# Reading the interface between a minibinder and a GntR-type domain

The starting design is a helical minibinder of 89 residues, set against an HTH gntR-type domain-containing protein from Caulobacter. The structures and binding effects described here are inferred by computation, not observed.

Target sequence: MIVLPKSDQLPRPLYRSLHQAVALSIRDGRLRPGDRLPTERDLAHRCGVSRITVRAALDGLGRDKLVARRTRTGTIVTEAAARGESDV

Starting binder: MSEEEEKDKLFELAEKYNDNDIEVAGIVLYRLISGNKPSKEDLKEFYRELKKILKRIKKRKSIKKPEKKFIIRVIKRLLKILKKLIKSQ

Folding the sequences together gives this model.
């Protein structure tokens, strides 16, 4: 579903760049409210980073209200994500 | 050097050496000095990963010795803190 860059394609710090890459996918409509992100393990594997780095990125997305972290369903794009571009 | 300054230095060195392991050490330090307490599962993962990172950093010839000594010192301290926190939960 989502195409994620490898760590050697991203500027440091990687956790911010991964955060921004996912946010851009949401902004561009490639991820929509209700969509589930790959698991932390899958993201870490696809991007070539530690799960610790992925969690830092997902925490940032959560602080921005672009995703919600759920215990059993994983990380889901929020309804607020559809309105993020209109907020000032 | 304060813990906040050590965090900043680790991220600076991660960029200088383009090194994922140094960045992870910076993230763990950040997580431990922030106001949000990591879960026991997070603490155990931090501990396991930092042990692996310590072994790799000791062998990493690309890092200049003064900076390598700094990174190792910080990681060893983080491991001690993590062990105590895991036991206290």
């Amino acid at each position: 579903m989502i195409v994620l860059p490898k760590s050697d394609q991203l500027p440091r710090p990687l956790y911010r760049s991964l955060h921004q890459a996912v946010a851009l996918s949401i902004r561009d409509g490639r991820l929509r409210p209700g969509d589930r992100l790959p698991t932390e393990r899958d993201l870490a594997h696809r991007c070539g980073v530690s799960r610790i780095t992925v969690r830092a990125a997902l925490d940032g997305l959560g602080r921005d209200k672009l995703v919600a972290r759920r215990t059993r369903t994983g990380t889901i794009v929020t309804e607020a994500a559809a309105r993020g571009e209109s907020d000032v | 050097m304060s813990e906040e300054e050590e965090k900043d230095k680790l991220f600076e060195l991660a960029e200088k050496y383009n090194d994922n392991d140094i960045e992870v050490a910076g993230i763990v330090l950040y997580r431990l000095i922030s106001g949000n307490k990591p879960s026991k599962e997070d603490l155990k993962e931090f501990y396991r990963e930092l042990k692996k990172i310590l072994k790799r950093i000791k062998k990493r010839k690309s890092i200049k010795k003064p900076e390598k000594k700094f990174i190792i010192r910080v990681i060893k301290r983080l491991l001690k803190i993590l062990k105590k926190l895991i036991k206290s939960q």

The binder's first helix, the following loop and the start of its second helix gather around the target's loop at Arg12 and Pro13. The second helix then runs past the target's Tyr15, Ile52, Thr53 and Ala56, while the third meets Ile52 and Arg55. Each mutant is compared with the parent, meaning the best design so far, and all mutations are in the binder.

## The second helix and its flanks

We begin with N20E+E23I. The binder's Asn20 hydrogen-bonds to the target's Arg12. Its Glu23 forms a salt bridge with that arginine, lies against Pro13 and Leu14, and hydrogen-bonds to the backbone of Leu14 and Tyr15. The pair makes for a far worse predicted binder, with no reliable placement on the target. Isoleucine cannot supply glutamate's polar bonds, a plausible cause, though either mutation could contribute.

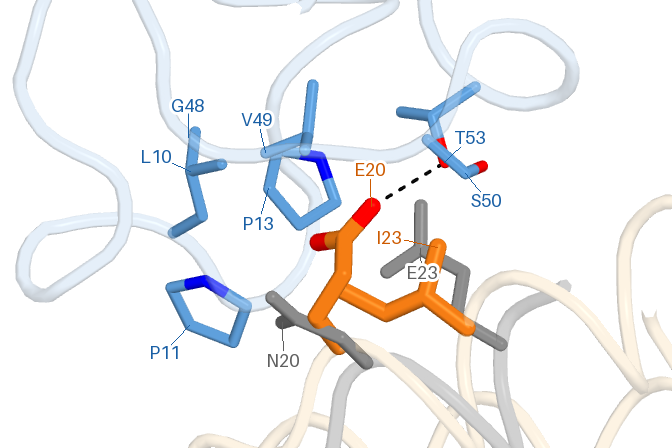
N20E+E23I near the target's Pro13, Gly48, Ser50 and Thr53, with old side chains gray, new ones orange and target residues blue. Dashes in these pictures mark polar contacts in a single prediction; a bond that most other predictions lack is treated as absent in the text.

In I27L+D42S, the binder's Ile27 starts out nestled among the target's Tyr15, Ile52, Thr53 and Ala56, and its Asp42 pairs with Arg55. The mutant's predicted hold is about as firm as the parent's. Leucine keeps the same neighbors, while serine only grazes Arg55. A similar hydrophobe seems to suffice, and the salt bridge looks dispensable.

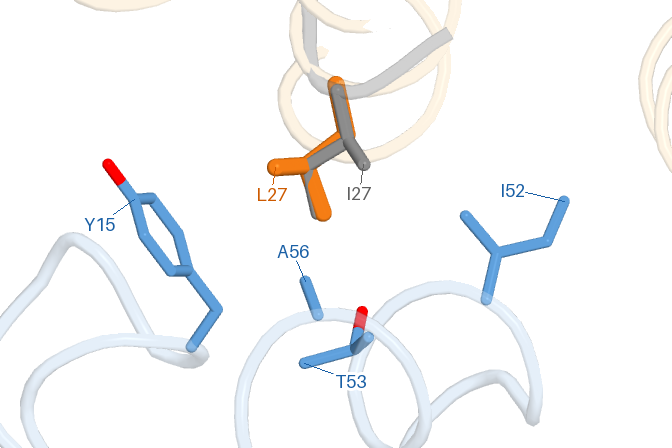
I27L among the target's Tyr15, Ile52, Thr53 and Ala56.

A14G+D42T changes the same aspartate along with the binder's Ala14, which has a backbone hydrogen bond to the target's Arg12. Predicted affinity stays roughly level. Glycine hardly reaches Arg12, and threonine hardly reaches Arg55, suggesting that neither lost bond carries much weight.

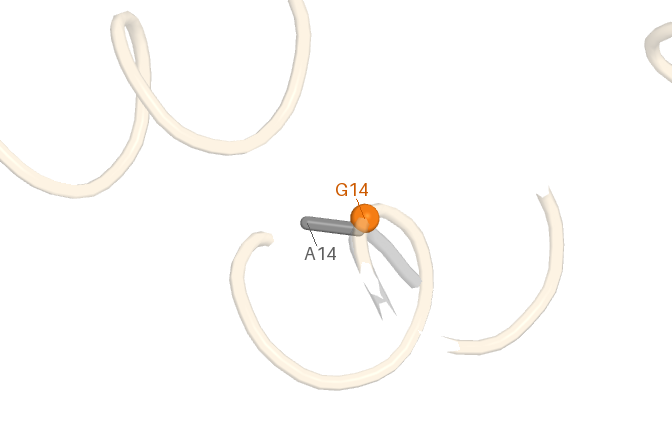
A14G, with no target residue close enough to be drawn.

E15K+R31Y replaces the binder's Glu15 and Arg31, which only brush the target's Arg12 and Asp59, respectively. This makes for a better predicted binder, and the mutant becomes the parent. Lys15 remains marginal, but Tyr31 hydrogen-bonds to Asp59. A rigid ring presenting a hydroxyl to the carboxylate may explain the gain, although this pair alone cannot assign the credit.

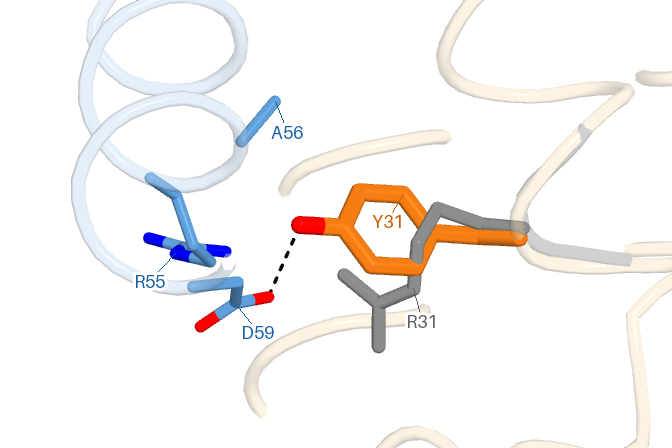
R31Y beside the target's Arg55, Ala56 and Asp59.

K15A+N36K alters that new lysine, at the fringe of the target's Arg12, and the binder's Asn36, which has no lasting target contact. The modelled hold is neither firmer nor looser, so the parent stays. Ala15 rests against Arg12. Lys36 forms a salt bridge with the target's Asp59 but also approaches its Arg63, so attraction and repulsion may cancel.

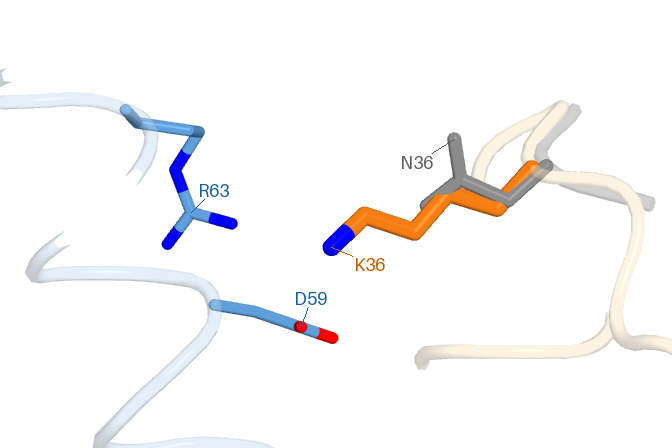
N36K near the target's Asp59 and Arg63.

## Around the target's Arg12 loop

N20I+D42Q replaces the binder residues that bond to the target's Arg12 and Arg55. Predicted affinity falls steeply. Ile20 merely skims Leu14, Gly48 and Ser50, and Gln42 scarcely meets Arg55. The binder also loses Asn18's backbone bond and Glu23's salt bridge to Arg12. Since position 42 has tolerated other changes, the likelier cause is a polar network unraveling around position 20.

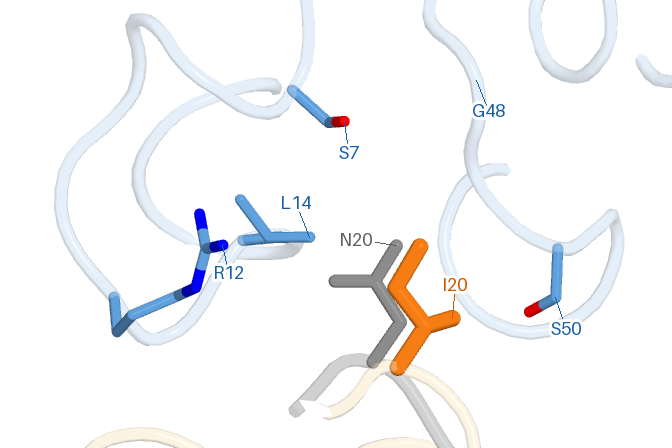
N20I with the target's Ser7, Arg12, Leu14, Gly48 and Ser50.

E23D shortens by one carbon the binder glutamate that engages the target's Arg12, Pro13, Leu14 and Tyr15. It makes for a worse predicted binder. Aspartate keeps the salt bridge and its contacts with Leu14, but loses Pro13 and the bond to Tyr15's backbone. Charge alone is evidently insufficient, and reach appears to matter too.

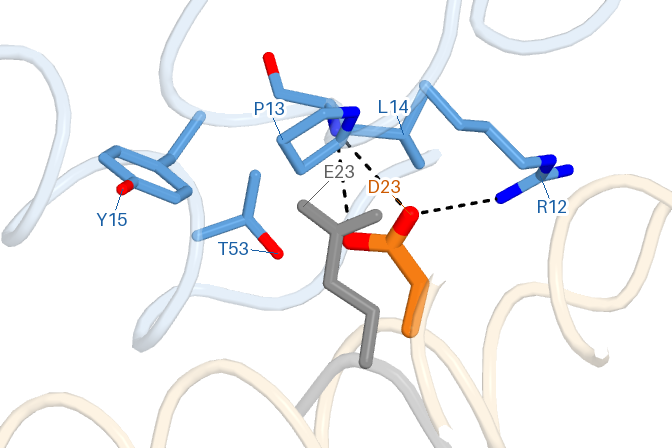
E23D beside the target's Arg12, Pro13, Leu14 and Tyr15.

F11L+N20I changes the binder's Phe11, which lies against the target's Pro13 and Tyr15, and Asn20, a partner of Arg12. The predicted hold is far looser than the parent's. Leu11 barely reaches Tyr15, and Ile20 settles against Leu14. The binder's Asn18 backbone bond and Glu23 salt bridge to Arg12 vanish again, and its Ile27 leaves Thr53. The repeated damage points toward N20I, though the smaller Leu11 may add to it.

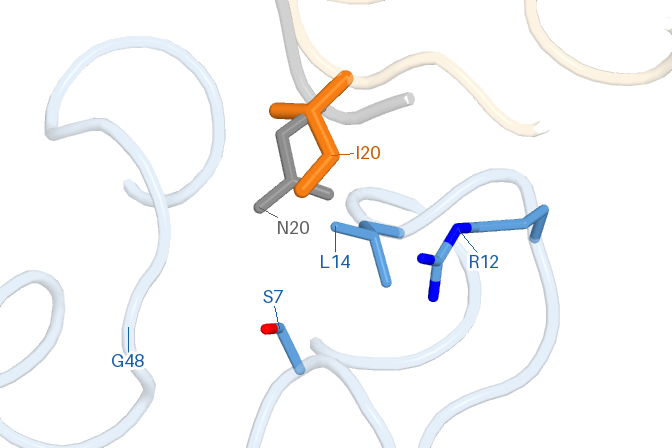
N20I near the target's Ser7, Arg12, Leu14 and Gly48.

E23R+V24I reverses the charge of the binder glutamate facing the target's Arg12 and enlarges Val24, which touches Ile52. Computed affinity drops sharply, and no trustworthy pose emerges. Arginine would probably repel Arg12 and cannot accept the backbone hydrogen bonds. The effect of Ile24 cannot be separated out.

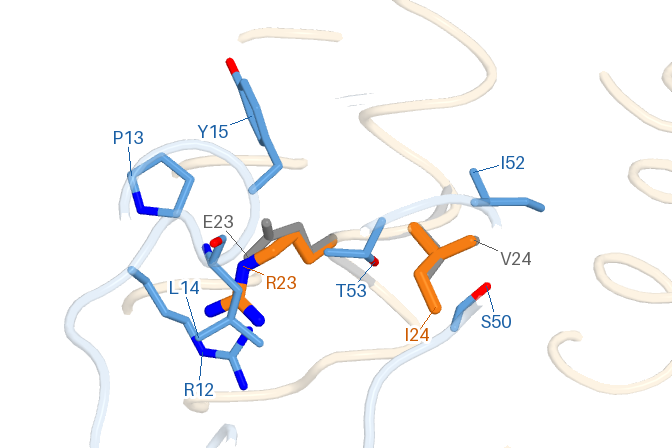
E23R+V24I laid onto the parent's pose, near the target's Arg12, Leu14, Tyr15 and Ile52.

## Across the target's helical face

Y31L replaces the binder tyrosine that hydrogen-bonds to the target's Asp59. The result is a worse predicted binder. Leucine makes only glancing contact with Asp59, and a new bond from the binder's Tyr30 to the target's Arg63 does not compensate. This single mutation supports a role for Tyr31, probably through its reach and hydroxyl.

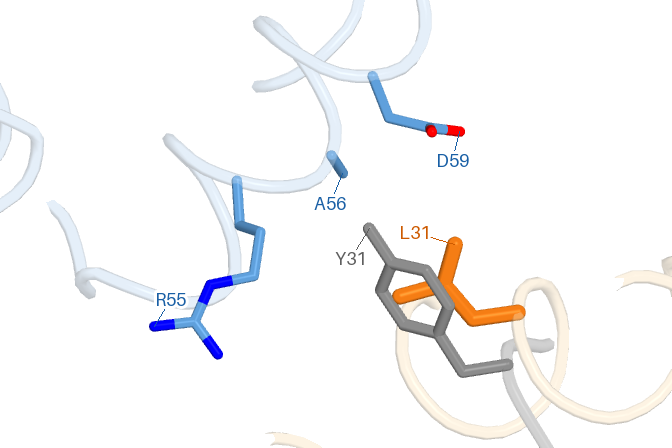
Y31L beside the target's Arg55, Ala56 and Asp59.

N20I+V28N swaps polarity at the binder's Asn20, bonded to the target's Arg12, and at Val28, which rests on Ile52. The modelled hold is much looser, and the binder shifts. Ile20 grazes the target's Cys47 and Val49, while Asn28 finds no steady partner. The binder's Val24, Tyr30 and Tyr31 gain packing, but its Phe11 leaves Pro13 and its Asn18 releases Arg12. Scattered new contacts apparently cannot replace that network.

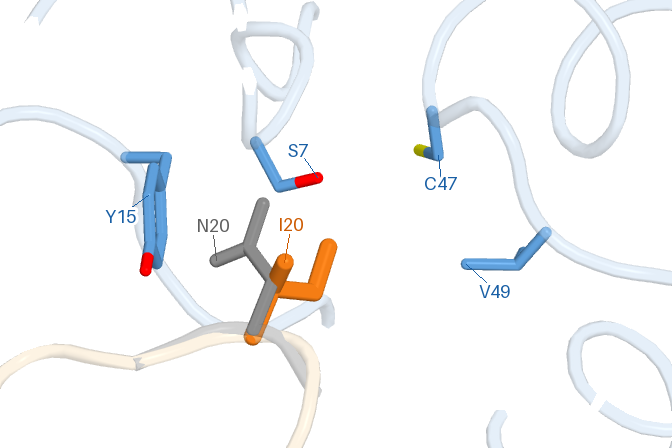
N20I near the target's Tyr15, Cys47 and Val49, with the parent laid onto the mutant's pose.

E23M+F46D changes the binder's Glu23, bonded to the target's Arg12 loop, and Phe46, which covers Ile52. Predicted affinity goes down, again with a shifted pose. Met23 lies against the target's Tyr15 and Ala56, while Asp46 pairs with Arg51 and still touches Ile52. The binder's Asn18 and Asn20 find new partners, but Asn18 loses its backbone bond to Arg12 and Phe11 loses its packing. Methionine's lack of a carboxylate may be what lets the binder slide.

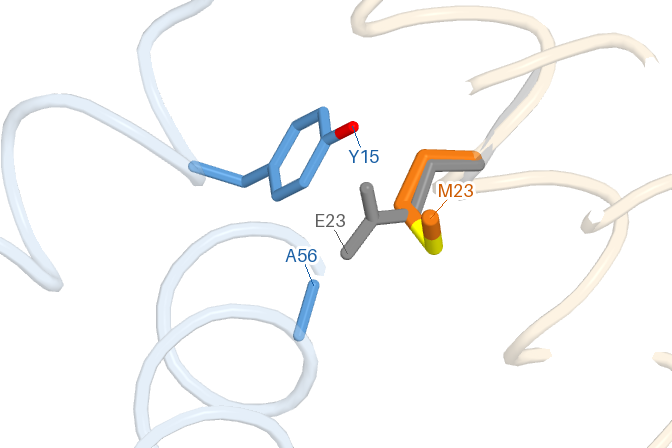
E23M near the target's Tyr15 and Ala56, with the parent laid onto the mutant's pose.

Y30M replaces a binder tyrosine that just brushes the target's Arg63. It makes for a better predicted binder and is carried into the new parent. Met30 leans against the target's Tyr15, probably because its flexible, nonpolar chain can fit along the ring. In this parent, the binder's Lys15 also rests on Arg12, and its Glu45 pairs with Arg55.

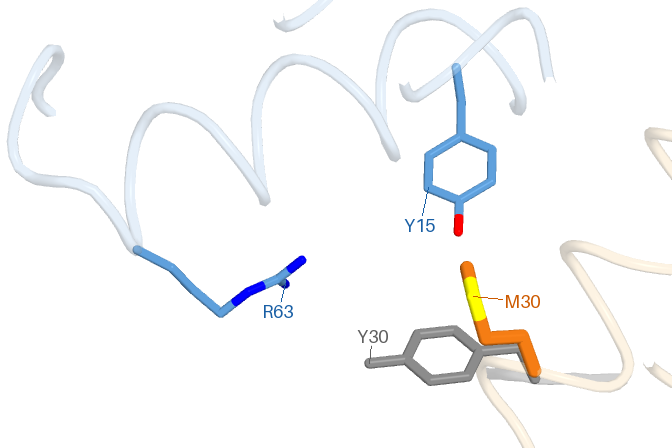
Y30M with the target's Tyr15 and Arg63.

## The target's arginines and the Ile52 patch

E23F+D42Q removes the binder carboxylates that pair with the target's Arg12 and Arg55. Judged against the parent, the predicted hold is far looser, and no dependable pose is found. A bulky ring unable to make Glu23's hydrogen bonds is the more probable cause, given the earlier tolerance at position 42.

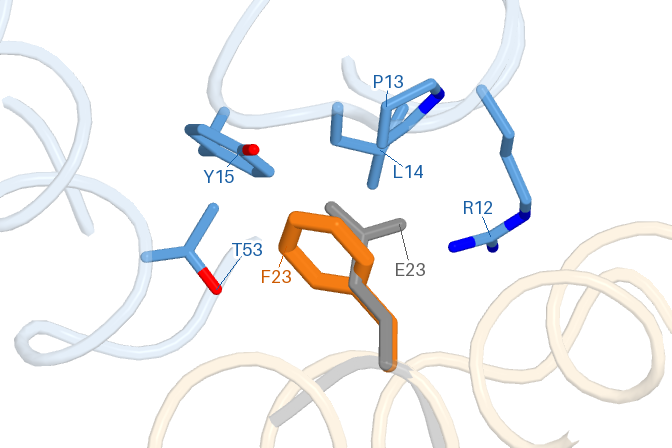
E23F laid onto the parent's pose, beside the target's Arg12, Pro13, Leu14 and Tyr15.

E23D+E45R changes the binder glutamates paired with the target's Arg12 and Arg55. Computed affinity declines. Asp23 keeps Pro13 and Leu14 but lacks the salt bridge and the Tyr15 backbone bond. Arg45 touches Ile52 while bringing positive charge near the target's Arg51. The binder's Asn20 gains a bond to Ser7, and its Lys15 leaves Arg12. E23D alone was already unfavorable, so any added cost from repulsion is uncertain.

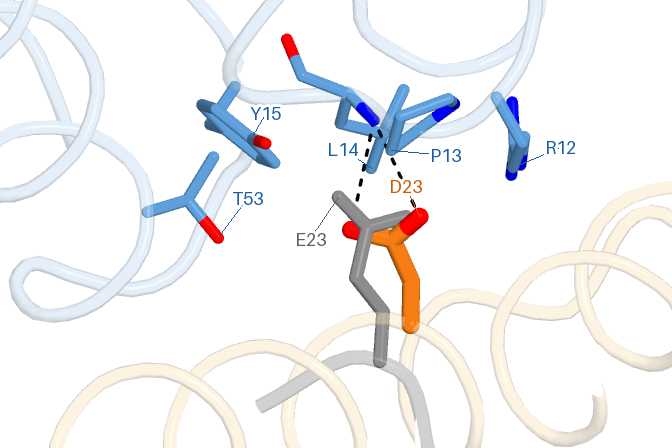
E23D among the target's Arg12, Pro13, Leu14, Tyr15 and Thr53.

V28A+E45P alters the binder's Val28, against the target's Ile52, and Glu45, paired with Arg55. Together they make for a far worse predicted binder. Neither new residue keeps a steady target contact, and the binder's Lys15 slips off Arg12. Alanine is probably too short, and proline may distort the third helix, but their shares are unknown.

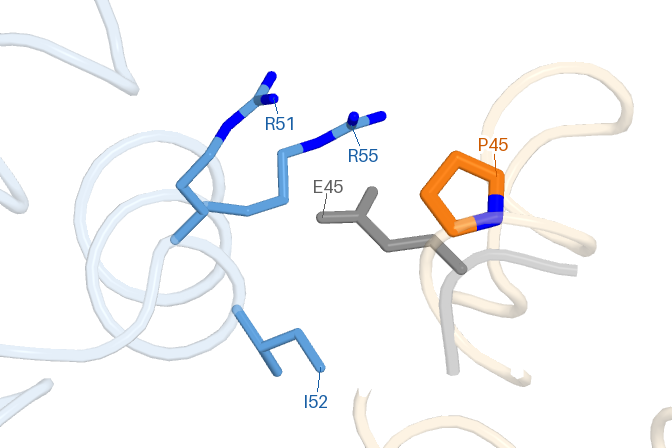
E45P near the target's Arg51, Ile52 and Arg55.

N18R+V24T changes the binder's Asn18, hydrogen-bonded to the target's Arg12, and Val24, against Ile52. The predicted hold is essentially the parent's, and the parent is retained. Arg18 preserves only the backbone bond to Arg12. Threonine, shaped much like valine, still touches Ile52 and adds a hydrogen bond to the target's Ser50. Either both mutations are mild or their effects offset.

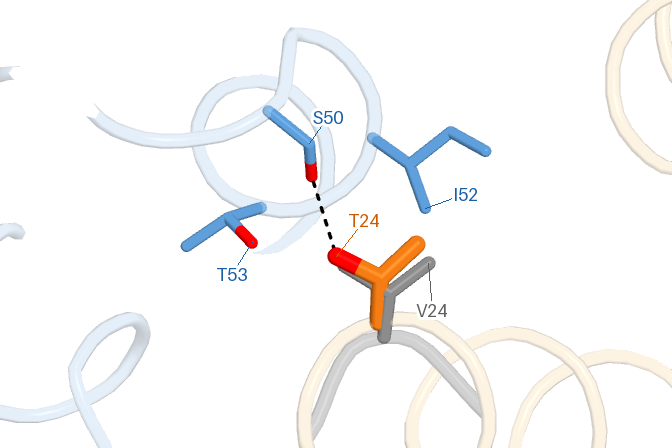
V24T beside the target's Ser50, Ile52 and Thr53.

F11Y+E23R adds a hydroxyl to the binder ring lying on the target's Pro13 and Tyr15, and replaces the glutamate paired with Arg12. Predicted affinity plunges, leaving no credible pose. The other E23R mutant behaved likewise, so the charge reversal is the likely cause, and we learn little about Tyr11.

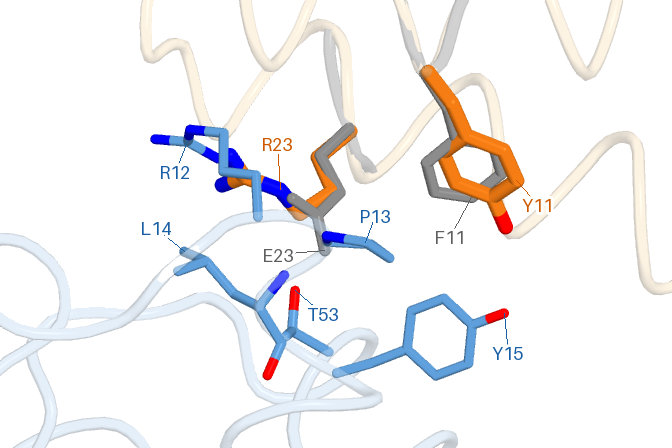
F11Y+E23R laid onto the parent's pose, near the target's Arg12, Pro13, Leu14 and Tyr15.

I27T places a smaller, polar residue where the binder's isoleucine meets the target's Tyr15, Ile52, Thr53 and Ala56. It makes for a worse predicted binder. Threonine retains only Ile52. The binder's Tyr31 gains contact with Arg55, but Lys15 leaves Arg12, Asn18 loses its backbone bond there, and Asn20 loses a bond to the target's Gly48 backbone. Since leucine was tolerated, nonpolar bulk seems to be the requirement.

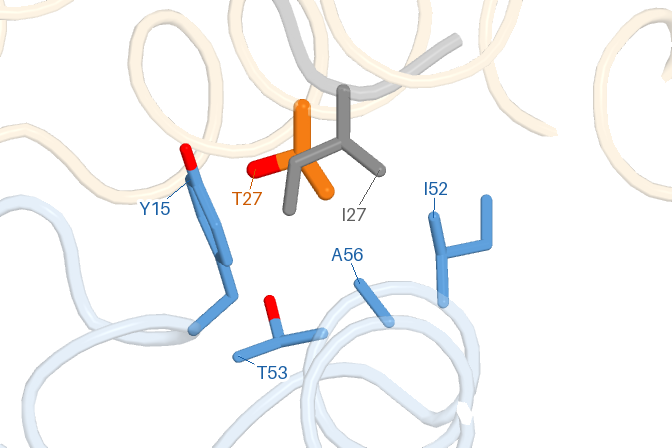
I27T among the target's Tyr15, Ile52, Thr53 and Ala56.

## The interface as a whole

The best design carries E15K+Y30M+R31Y. It is predicted to bind far better than the start, with a confidently modelled interface.

Final binder: MSEEEEKDKLFELAKKYNDNDIEVAGIVLMYLISGNKPSKEDLKEFYRELKKILKRIKKRKSIKKPEKKFIIRVIKRLLKILKKLIKSQ

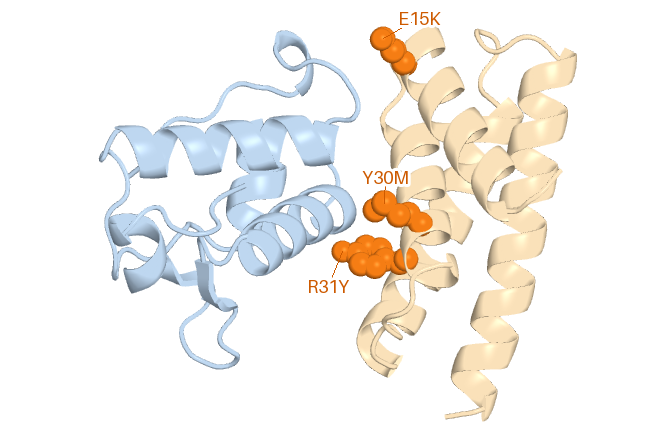
The final complex, with the target pale blue, the binder pale orange and side chains that differ from the start as orange spheres.

At the target's Arg12 loop, the predictions favor a precise polar fit. Binder position 23 wants glutamate, whose charge and length let it reach both Arg12 and the backbone of Leu14 and Tyr15. Asparagine is favored at position 20, although it was never mutated alone.

Over the target's Tyr15, Ile52 and Ala56, the predictions favor nonpolar packing, with isoleucine or leucine at binder position 27 and methionine at 30. Tyrosine at 31 both rests on Ala56 and hydrogen-bonds to its backbone and to Asp59. The binder's Phe11, Val28 and Phe46 seem worth keeping, on the weaker evidence of paired mutations, while positions 14, 15, 18, 24 and 42 appear more forgiving.

The changes to avoid, by these predictions, are a shorter, nonpolar or positive side chain at 23, isoleucine at 20, a small polar residue at 27, leucine at 31 and probably proline within the third helix.